# A minibinder for a Glaciecola GreA/GreB family elongation factor

Target, a GreA/GreB family elongation factor from Glaciecola: MQYKKNLIDHLILELEQAYQAALTEAKRAYSTSTDKANVAENKYDTLALEAAYLAEGQAKRAAQCLADLKATRTLEARDYSPGDAIAVGALIILEDEHEKSLSLFLAPVAGGLKFVVEERAIMVITPSSPLGRHLLGKFVDDEFEFTVGSRKKNYLISDIV

Starting binder: NDDEDDEDDEDEEEIDERIAELMEVVVLGLPRAIRRYRRLRENGGPGDEDKLRKAEILIRLYIRLLDLLEAIEDRR

Predicted complex (target, then binder):
Amino acid sequence: MQYKKNLIDHLILELEQAYQAALTEAKRAYSTSTDKANVAENKYDTLALEAAYLAEGQAKRAAQCLADLKATRTLEARDYSPGDAIAVGALIILEDEHEKSLSLFLAPVAGGLKFVVEERAIMVITPSSPLGRHLLGKFVDDEFEFTVGSRKKNYLISDIV
Amino acid sequence: NDDEDDEDDEDEEEIDERIAELMEVVVLGLPRAIRRYRRLRENGGPGDEDKLRKAEILIRLYIRLLDLLEAIEDRR
Repeated sequence: MQYKKNLIDHLILELEQAYQAALTEAKRAYSTSTDKANVAENKYDTLALEAAYLAEGQAKRAAQCLADLKATRTLEARDYSPGDAIAVGALIILEDEHEKSLSLFLAPVAGGLKFVVEERAIMVITPSSPLGRHLLGKFVDDEFEFTVGSRKKNYLISDIV
Repeated sequence: NDDEDDEDDEDEEEIDERIAELMEVVVLGLPRAIRRYRRLRENGGPGDEDKLRKAEILIRLYIRLLDLLEAIEDRR
């Protein structure tokens, strides 16, 4: 339980940092184009087309991060009991064919984000992702095949927290 | 008669909520304003100069508001 609370707090921190970075880059693209040399010429040159593409992209990332923050801040850590099926909020431990462990957090947003909490590497997945769809509704000790490109991999669900 | 300290705490919480709401409006609006500017630069023709100017003004407004709102957060 406490580890999952720390994990969710760290996810929020990652999203806050991504949000601030995206805002900073959007403002930098705009500010570089609007500095004092532009005041002397033409305001329409203050945001060159290349800078507009960059600033738009970073502003979109910031808006997405804010939406993800709001969704994640309402996420509650859930206790899993033996026999519970995987649902949103689960921390899932997979073992592959080579006995390597993967720690996955099933969240409503932020799929693909990776970070380390208390020396454990975490990857965030979502219910809409291919791997998330495979995991939803499964149980500890279930095995499944998952295809990446043309390769098949076998996974064992060794724990759910 | 009444406790002024309790009223001050309530006013601060209301102000914080309003600041958070305004931040969200600016953050969600900024990419849309920039996209409008970009489209006008790419595809604009005669008669679009006023639209381009207004789009730029809106971006400048959002950036200035964002700077102000961030300064308020940094002082907390």

All structures and binding outcomes here are computed predictions, not experimental measurements.

## The flanking salt bridges

Step 1 is E24M+R60E. Binder Glu24, in helix 1, lies against target Leu66 and forms a salt bridge with Lys70, while Arg60, in helix 2, grazes target Tyr30. The mutations appear to leave predicted affinity far lower, and the starting design remains the baseline. The variant cannot be placed reliably on the target. Losing the charge pair with Lys70 may contribute.

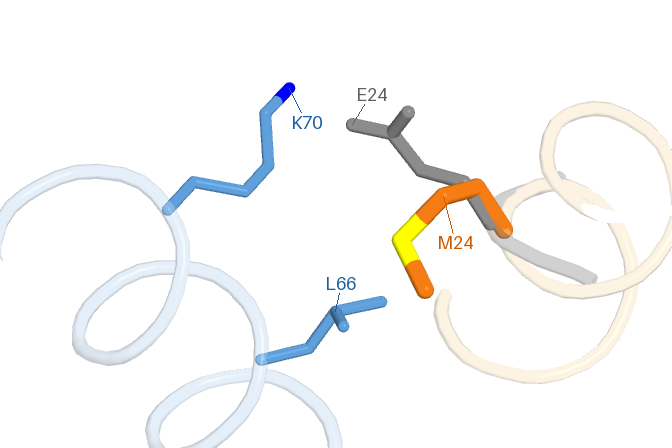
E24M near target Leu66 and Lys70, overlaid on the earlier pose, with the old side chain gray, the new one orange and target residues blue. In every panel, a dashed line is a polar contact in that particular model; the discussion ignores those that don't recur across predictions.

Step 2, E24P+L66M+D67E, changes Glu24 along with helix 2 residues Leu66, which touches target Leu23, and Asp67, which pairs with target Lys27. Against the baseline, predicted binding is judged worse. Met66 and Glu67 preserve those interactions, but Pro24 has no lasting contact. Proline is the likeliest cause, since it removes the charge and can distort a helix.

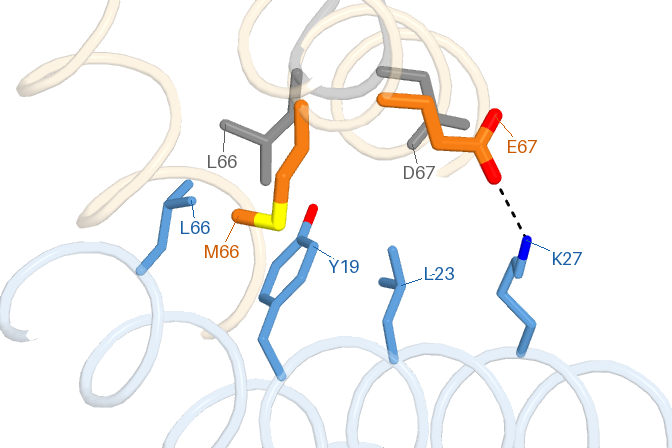
L66M+D67E near target Leu23 and Lys27, with the old binder overlaid on the new pose.

## The middle and far end of helix 1

Step 3 is E24D+I34H+R35T. Besides Glu24, it replaces Ile34, which rests on target Ala52, Ala55 and Glu56, and Arg35, which also meets Glu56. Predicted affinity decreases sharply. Asp24 keeps the salt bridge, and His34 and Thr35 hydrogen-bond to target Tyr30 and Glu56, respectively. However, the binder shifts, and its Tyr37, Glu42 and Ile59 lose packing. Polar histidine may fit the alanine-rich surface poorly.

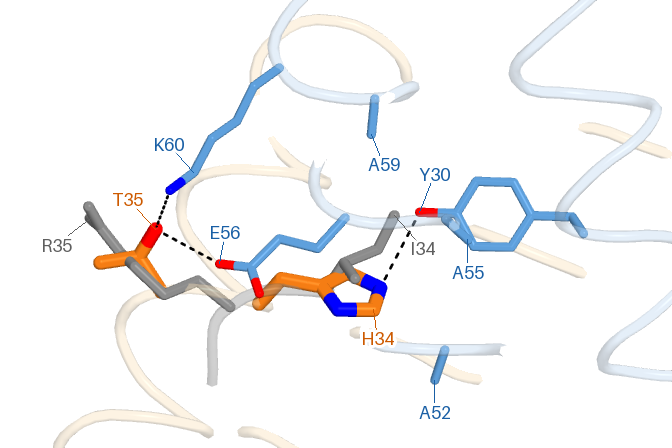
I34H+R35T near target Tyr30, Ala52, Ala55 and Glu56.

Step 4 is Y37E+R53I+I63K. Tyr37 contacts target Ala52 and Leu47, hydrogen-bonding to the latter's backbone. In helix 2, Arg53 meets target Tyr44, and Ile63 meets Lys27 and Tyr30. With these mutations, modelled binding goes far down, and no dependable complex emerges. Lys63 would put a positive charge beside target Lys27, though its effect is not isolated.

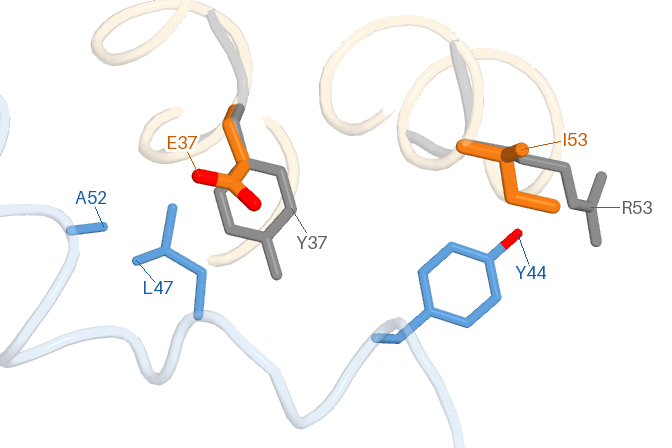
Y37E+R53I near target Tyr44, Leu47 and Ala52, overlaid on the earlier pose.

Step 5, L28V+L30P+P31W, alters the middle of helix 1, where Leu28 touches target Ala63, Leu30 touches Ala59, and Pro31 touches Ala59 and Lys60. Expected binding drops steeply, and the binder's placement becomes uncertain. Proline at 30 could disrupt the helix, and tryptophan may be too bulky for such a close approach.

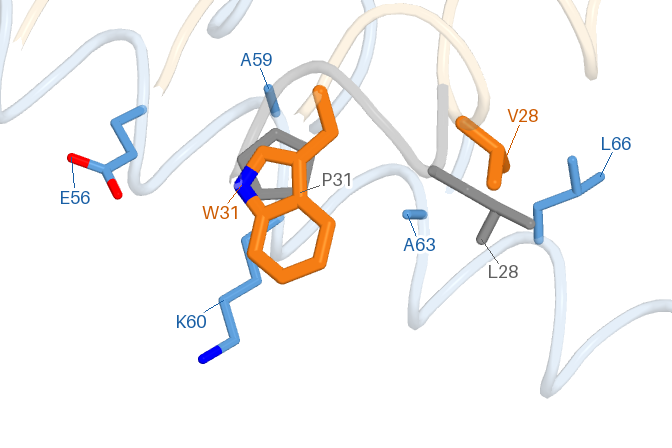
P31W+L28V near target Ala59, Lys60 and Ala63, overlaid on the earlier pose.

## The two ends of helix 1

Step 6 is D2P+A20L. Neither Asp2, in the N-terminal loop, nor Ala20, in helix 1, contacts the target consistently. The pair appears to leave predicted affinity higher, and this variant becomes the baseline. The new residues also lack stable contacts. Elsewhere, binder Tyr37 gains packing with target Ser33, Arg38 reaches Leu49, and the Gly44 backbone hydrogen-bonds to target Tyr44. The benefit seems indirect, and the contacts do not reveal its origin.

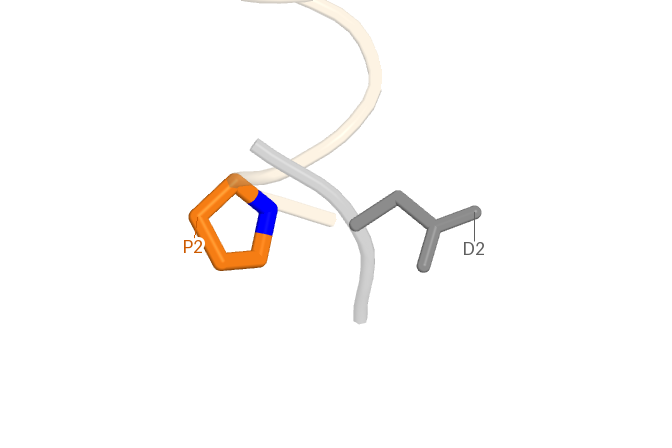
D2P, with the old binder overlaid on the new pose and no target residue near enough to draw.

Step 7 is R38V+R41Y. Arg38 lies against target Leu49, Ala52 and Tyr53, with a hydrogen bond to Tyr53 and a salt bridge to Glu56. Arg41 touches target Lys43 and bonds to its backbone. Predicted binding is judged far worse than the baseline's. Tyr41 makes extensive contacts, including backbone hydrogen bonds to target Lys43, Tyr44 and Asp45, but Val38 retains only packing with Ala52 and Tyr53. Binder Tyr37 also leaves target Ser33. The new contacts may not compensate for Arg38's reach and charge.

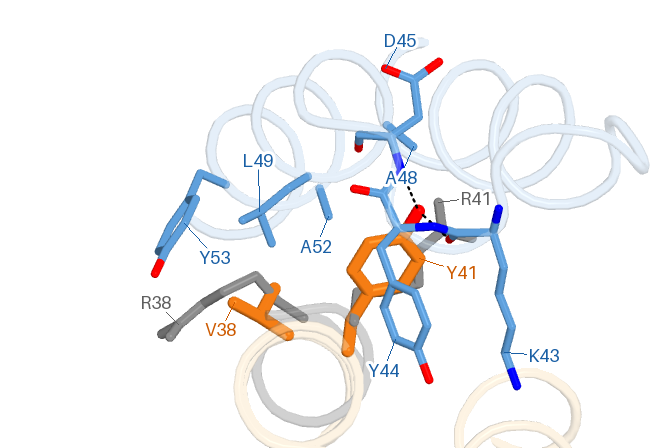
R41Y+R38V near target Lys43, Tyr44, Leu49, Ala52 and Tyr53.

## Nonpolar contacts along both helices

Step 8 is D16I+P31A+I63F. Asp16, early in helix 1, has no regular partner, Pro31 meets target Ala59 and Lys60, and Ile63 now touches only target Lys27. Predicted affinity increases, and these mutations enter the baseline. Phe63 spans target Leu23, Ala26, Lys27 and Tyr30, Ala31 keeps proline's contacts, and Ile16 brushes target Arg73. Binder Leu20 and Met23 also gain packing, although Gly44 loses its hydrogen bond. An aromatic ring covering this patch and a more regular helix could both help.

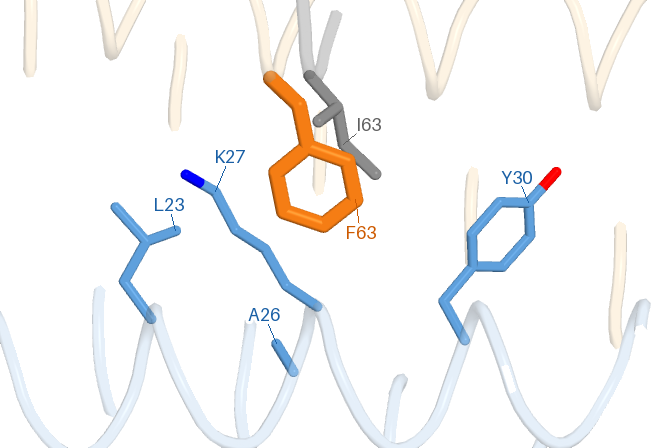
I63F near target Leu23, Ala26, Lys27 and Tyr30.

Step 9, I59V+L66T, shortens helix 2 side chains that rest on target Tyr30 and Leu23, respectively. With this pair, modelled binding stays roughly put, and the baseline is retained. Val59 still meets Tyr30, whereas Thr66 only skims Leu23 and Lys27. Close packing at binder position 66 seems dispensable here.

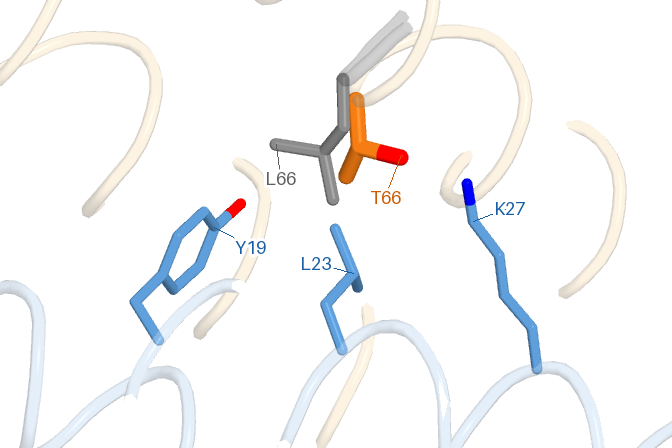
L66T near target Tyr19, Leu23 and Lys27.

Step 10 is L28A+R35L. Leu28 touches target Ala63, and Arg35 lies against target Glu56, near the similarly charged Lys60. Expected binding stays about level, so neither mutation is kept. Ala28 loses its contact, while Leu35 still meets Glu56 without the charge repulsion. Either both effects are small or they cancel.

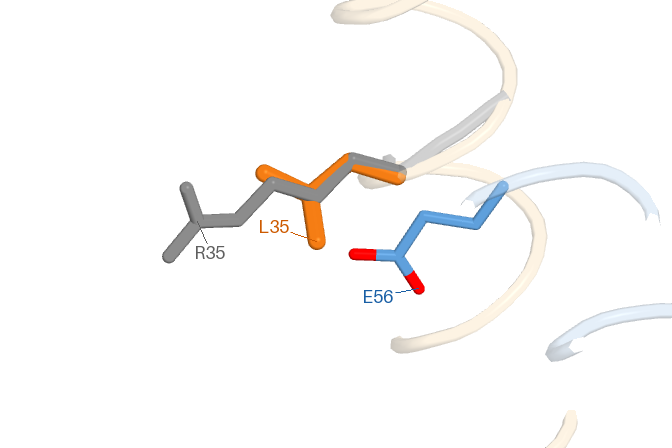
R35L beside target Glu56.

Step 11 is V26T+V27L+Y37E, all in helix 1. Val26 has no consistent target contact, and Val27 sits against target Ala62, Ala63 and Leu66. Tyr37 now touches target Tyr30, Ser33, Thr34 and Ala52, hydrogen-bonding to Ser33. The combination appears to leave predicted affinity much lower, with no trustworthy pose. Leucine may crowd the target's alanines, but the three effects cannot be separated.

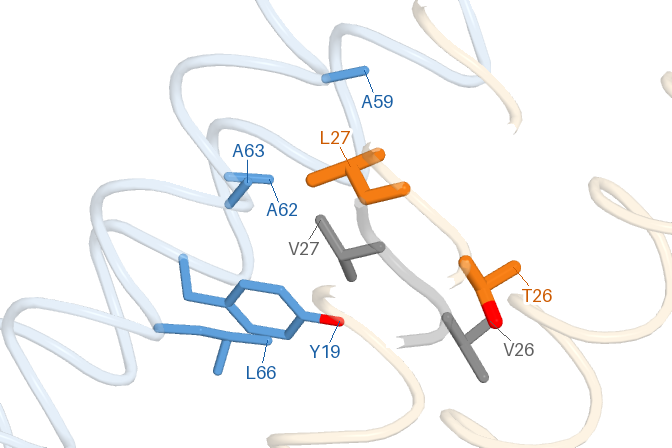
V27L+V26T near target Ala62, Ala63 and Leu66, overlaid on the earlier pose.

## The Lys70 and Tyr30 regions of the target

Step 12 is E24R+R35I+F63L. Glu24 pairs with target Lys70, Arg35 meets Glu56, and Phe63 covers the patch from Leu23 to Tyr30. Predicted binding is judged much worse than the baseline's. Arg24 touches target Leu66 and Ala67, leaving binder Glu21 to pair with Lys70. Ile35 keeps its contact, but Leu63 reaches only Lys27, and binder Tyr37 loses target Ser33. Charge reversal and reduced coverage are both plausible causes.

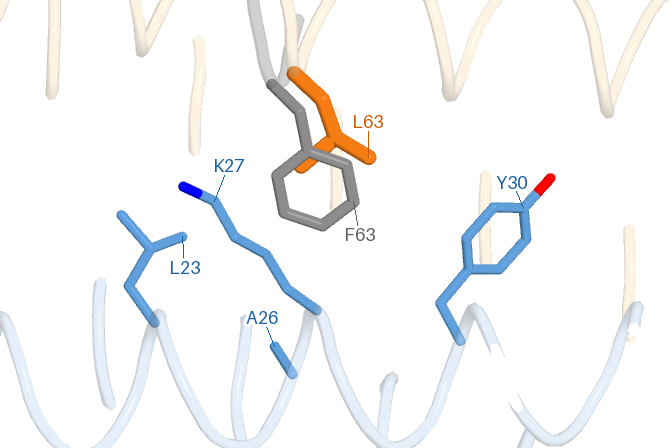
F63L near target Leu23, Ala26, Lys27 and Tyr30.

Step 13 is E21F+L66I+D67N. Glu21, in helix 1, grazes target Lys70, Leu66 touches Leu23, and Asp67 pairs with Lys27. Predicted affinity is approximately maintained, and the baseline stands. Phe21 remains marginal, Ile66 keeps Leu23, and Asn67 gives up the salt bridge, while binder Phe63 loses target Leu23 and Ala26. Neither that bridge nor the ring's full coverage seems essential in this variant.

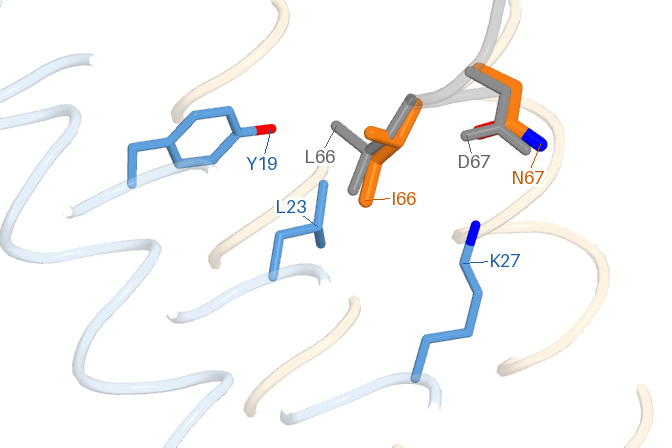
L66I+D67N near target Tyr19, Leu23 and Lys27.

Step 14 is E17M+V27A+Y37E. Glu17, in helix 1, has no stable partner, Val27 meets target Ala62, Ala63 and Leu66, and Tyr37 lies among Tyr30, Ser33, Thr34 and Ala52. With these mutations, modelled binding goes up, giving a new baseline. Met17 lies along target Lys70 and Arg73, Ala27 touches Ala63, and Glu37 hydrogen-bonds to Tyr30. Binder Leu20 moves from target Arg73 to Leu69, and Arg41 and Glu42 each lose a hydrogen bond. Methionine may exploit the aliphatic stems of the basic residues, and alanine may ease the fit. Y37E also appears in steps 4 and 11, so those losses may reflect its companions.

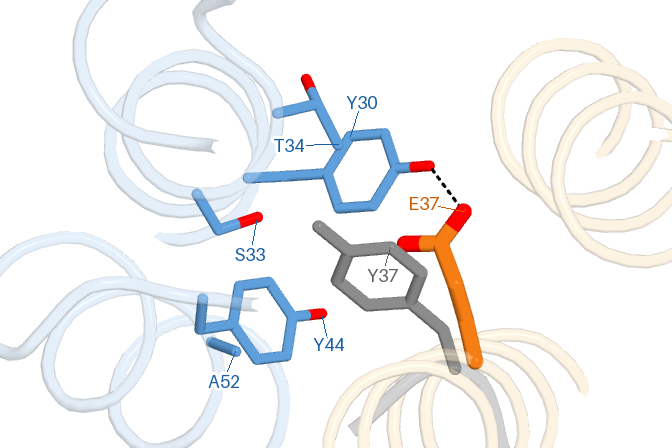
Y37E near target Tyr30, Ser33, Thr34 and Ala52.

Step 15 is R35N+F63Q+E70A. Arg35 meets target Glu56, Phe63 covers its patch beside Tyr30, and Glu70, in helix 2, hydrogen-bonds to target Tyr19 and Gln20. Expected binding drops heavily, and no reliable arrangement is found. Removing both the ring and the hydrogen-bonding acid probably loosens helix 2's hold.

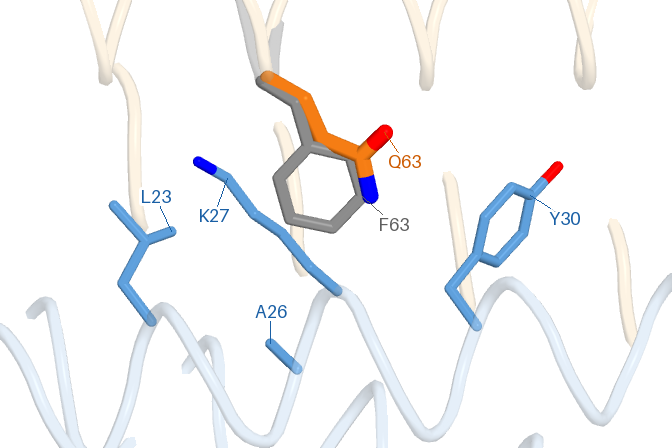
F63Q near target Leu23, Ala26, Lys27 and Tyr30, overlaid on the earlier pose.

Step 16 is E24I+F63Q. Glu24 touches target Ala67 and pairs with Lys70, while Phe63 meets Leu23, Ala26, Lys27 and Tyr30. The pair appears to leave predicted affinity far lower. The binder adopts a different pose, with Ile24 against target Tyr30, Ala55 and Glu56, and Gln63 without a steady partner. The original residues may together fix the binder's alignment.

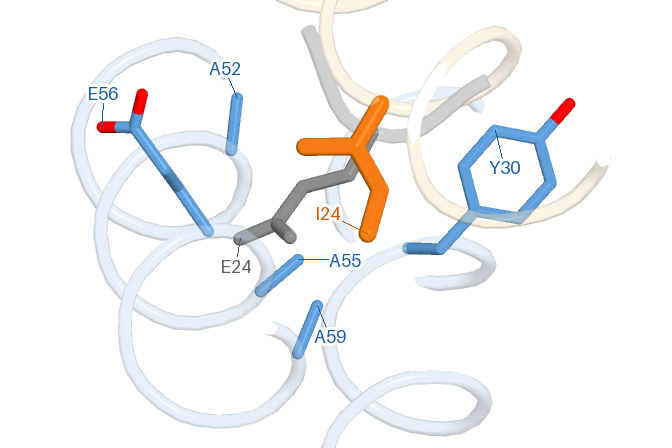
E24I near target Tyr30, Ala55 and Glu56, with the old binder overlaid on the new pose.

## The interface as a whole

The best design comes from step 14 and carries D2P+D16I+E17M+A20L+V27A+P31A+Y37E+I63F. Its interface is modelled with confidence, and its predicted binding is far better than the starting design's.

Final binder: NPDEDDEDDEDEEEIIMRILELMEVVALGLARAIRRERRLRENGGPGDEDKLRKAEILIRLYFRLLDLLEAIEDRR

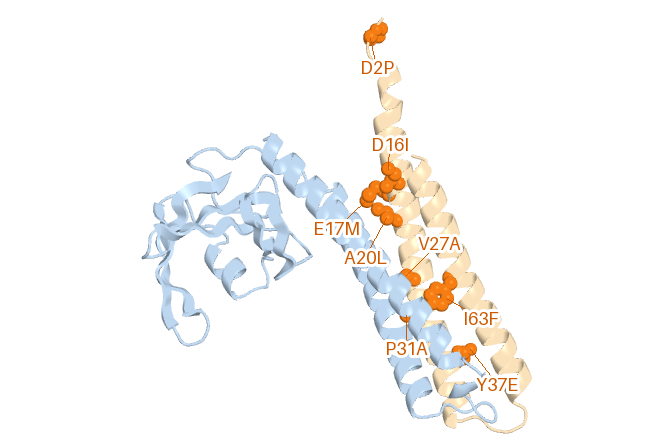
The final complex, with the target pale blue, the binder pale orange and side chains that differ from the start as orange spheres.

Because every step combines mutations, preferences at individual positions are inferences. Along helix 1, the predictions favor small residues at binder positions 27 and 31, facing target Ala63 and Ala59, and a nonpolar one at 34, facing Ala55. They also favor nonpolar side chains at 16, 17 and 20, against target Leu69, Lys70 and Arg73. On helix 2, they favor phenylalanine at 63, covering target Leu23, Ala26, Lys27 and Tyr30.

The favored polar anchors are binder Glu24 opposite target Lys70, Arg38 opposite Tyr53 and Glu56, and possibly Glu70 opposite Tyr19 and Gln20. Glutamate at 37 can bond to target Tyr30, but its value seems to depend on context. Binder positions 21, 28, 35, 59, 66 and 67 tolerate some change.

The predictions disfavor new prolines within helix 1, bulky residues at 27 or 31, and smaller or polar replacements for Phe63. Every variant that replaces Glu24 or Arg38 is predicted to bind less well, even when it adds contacts elsewhere.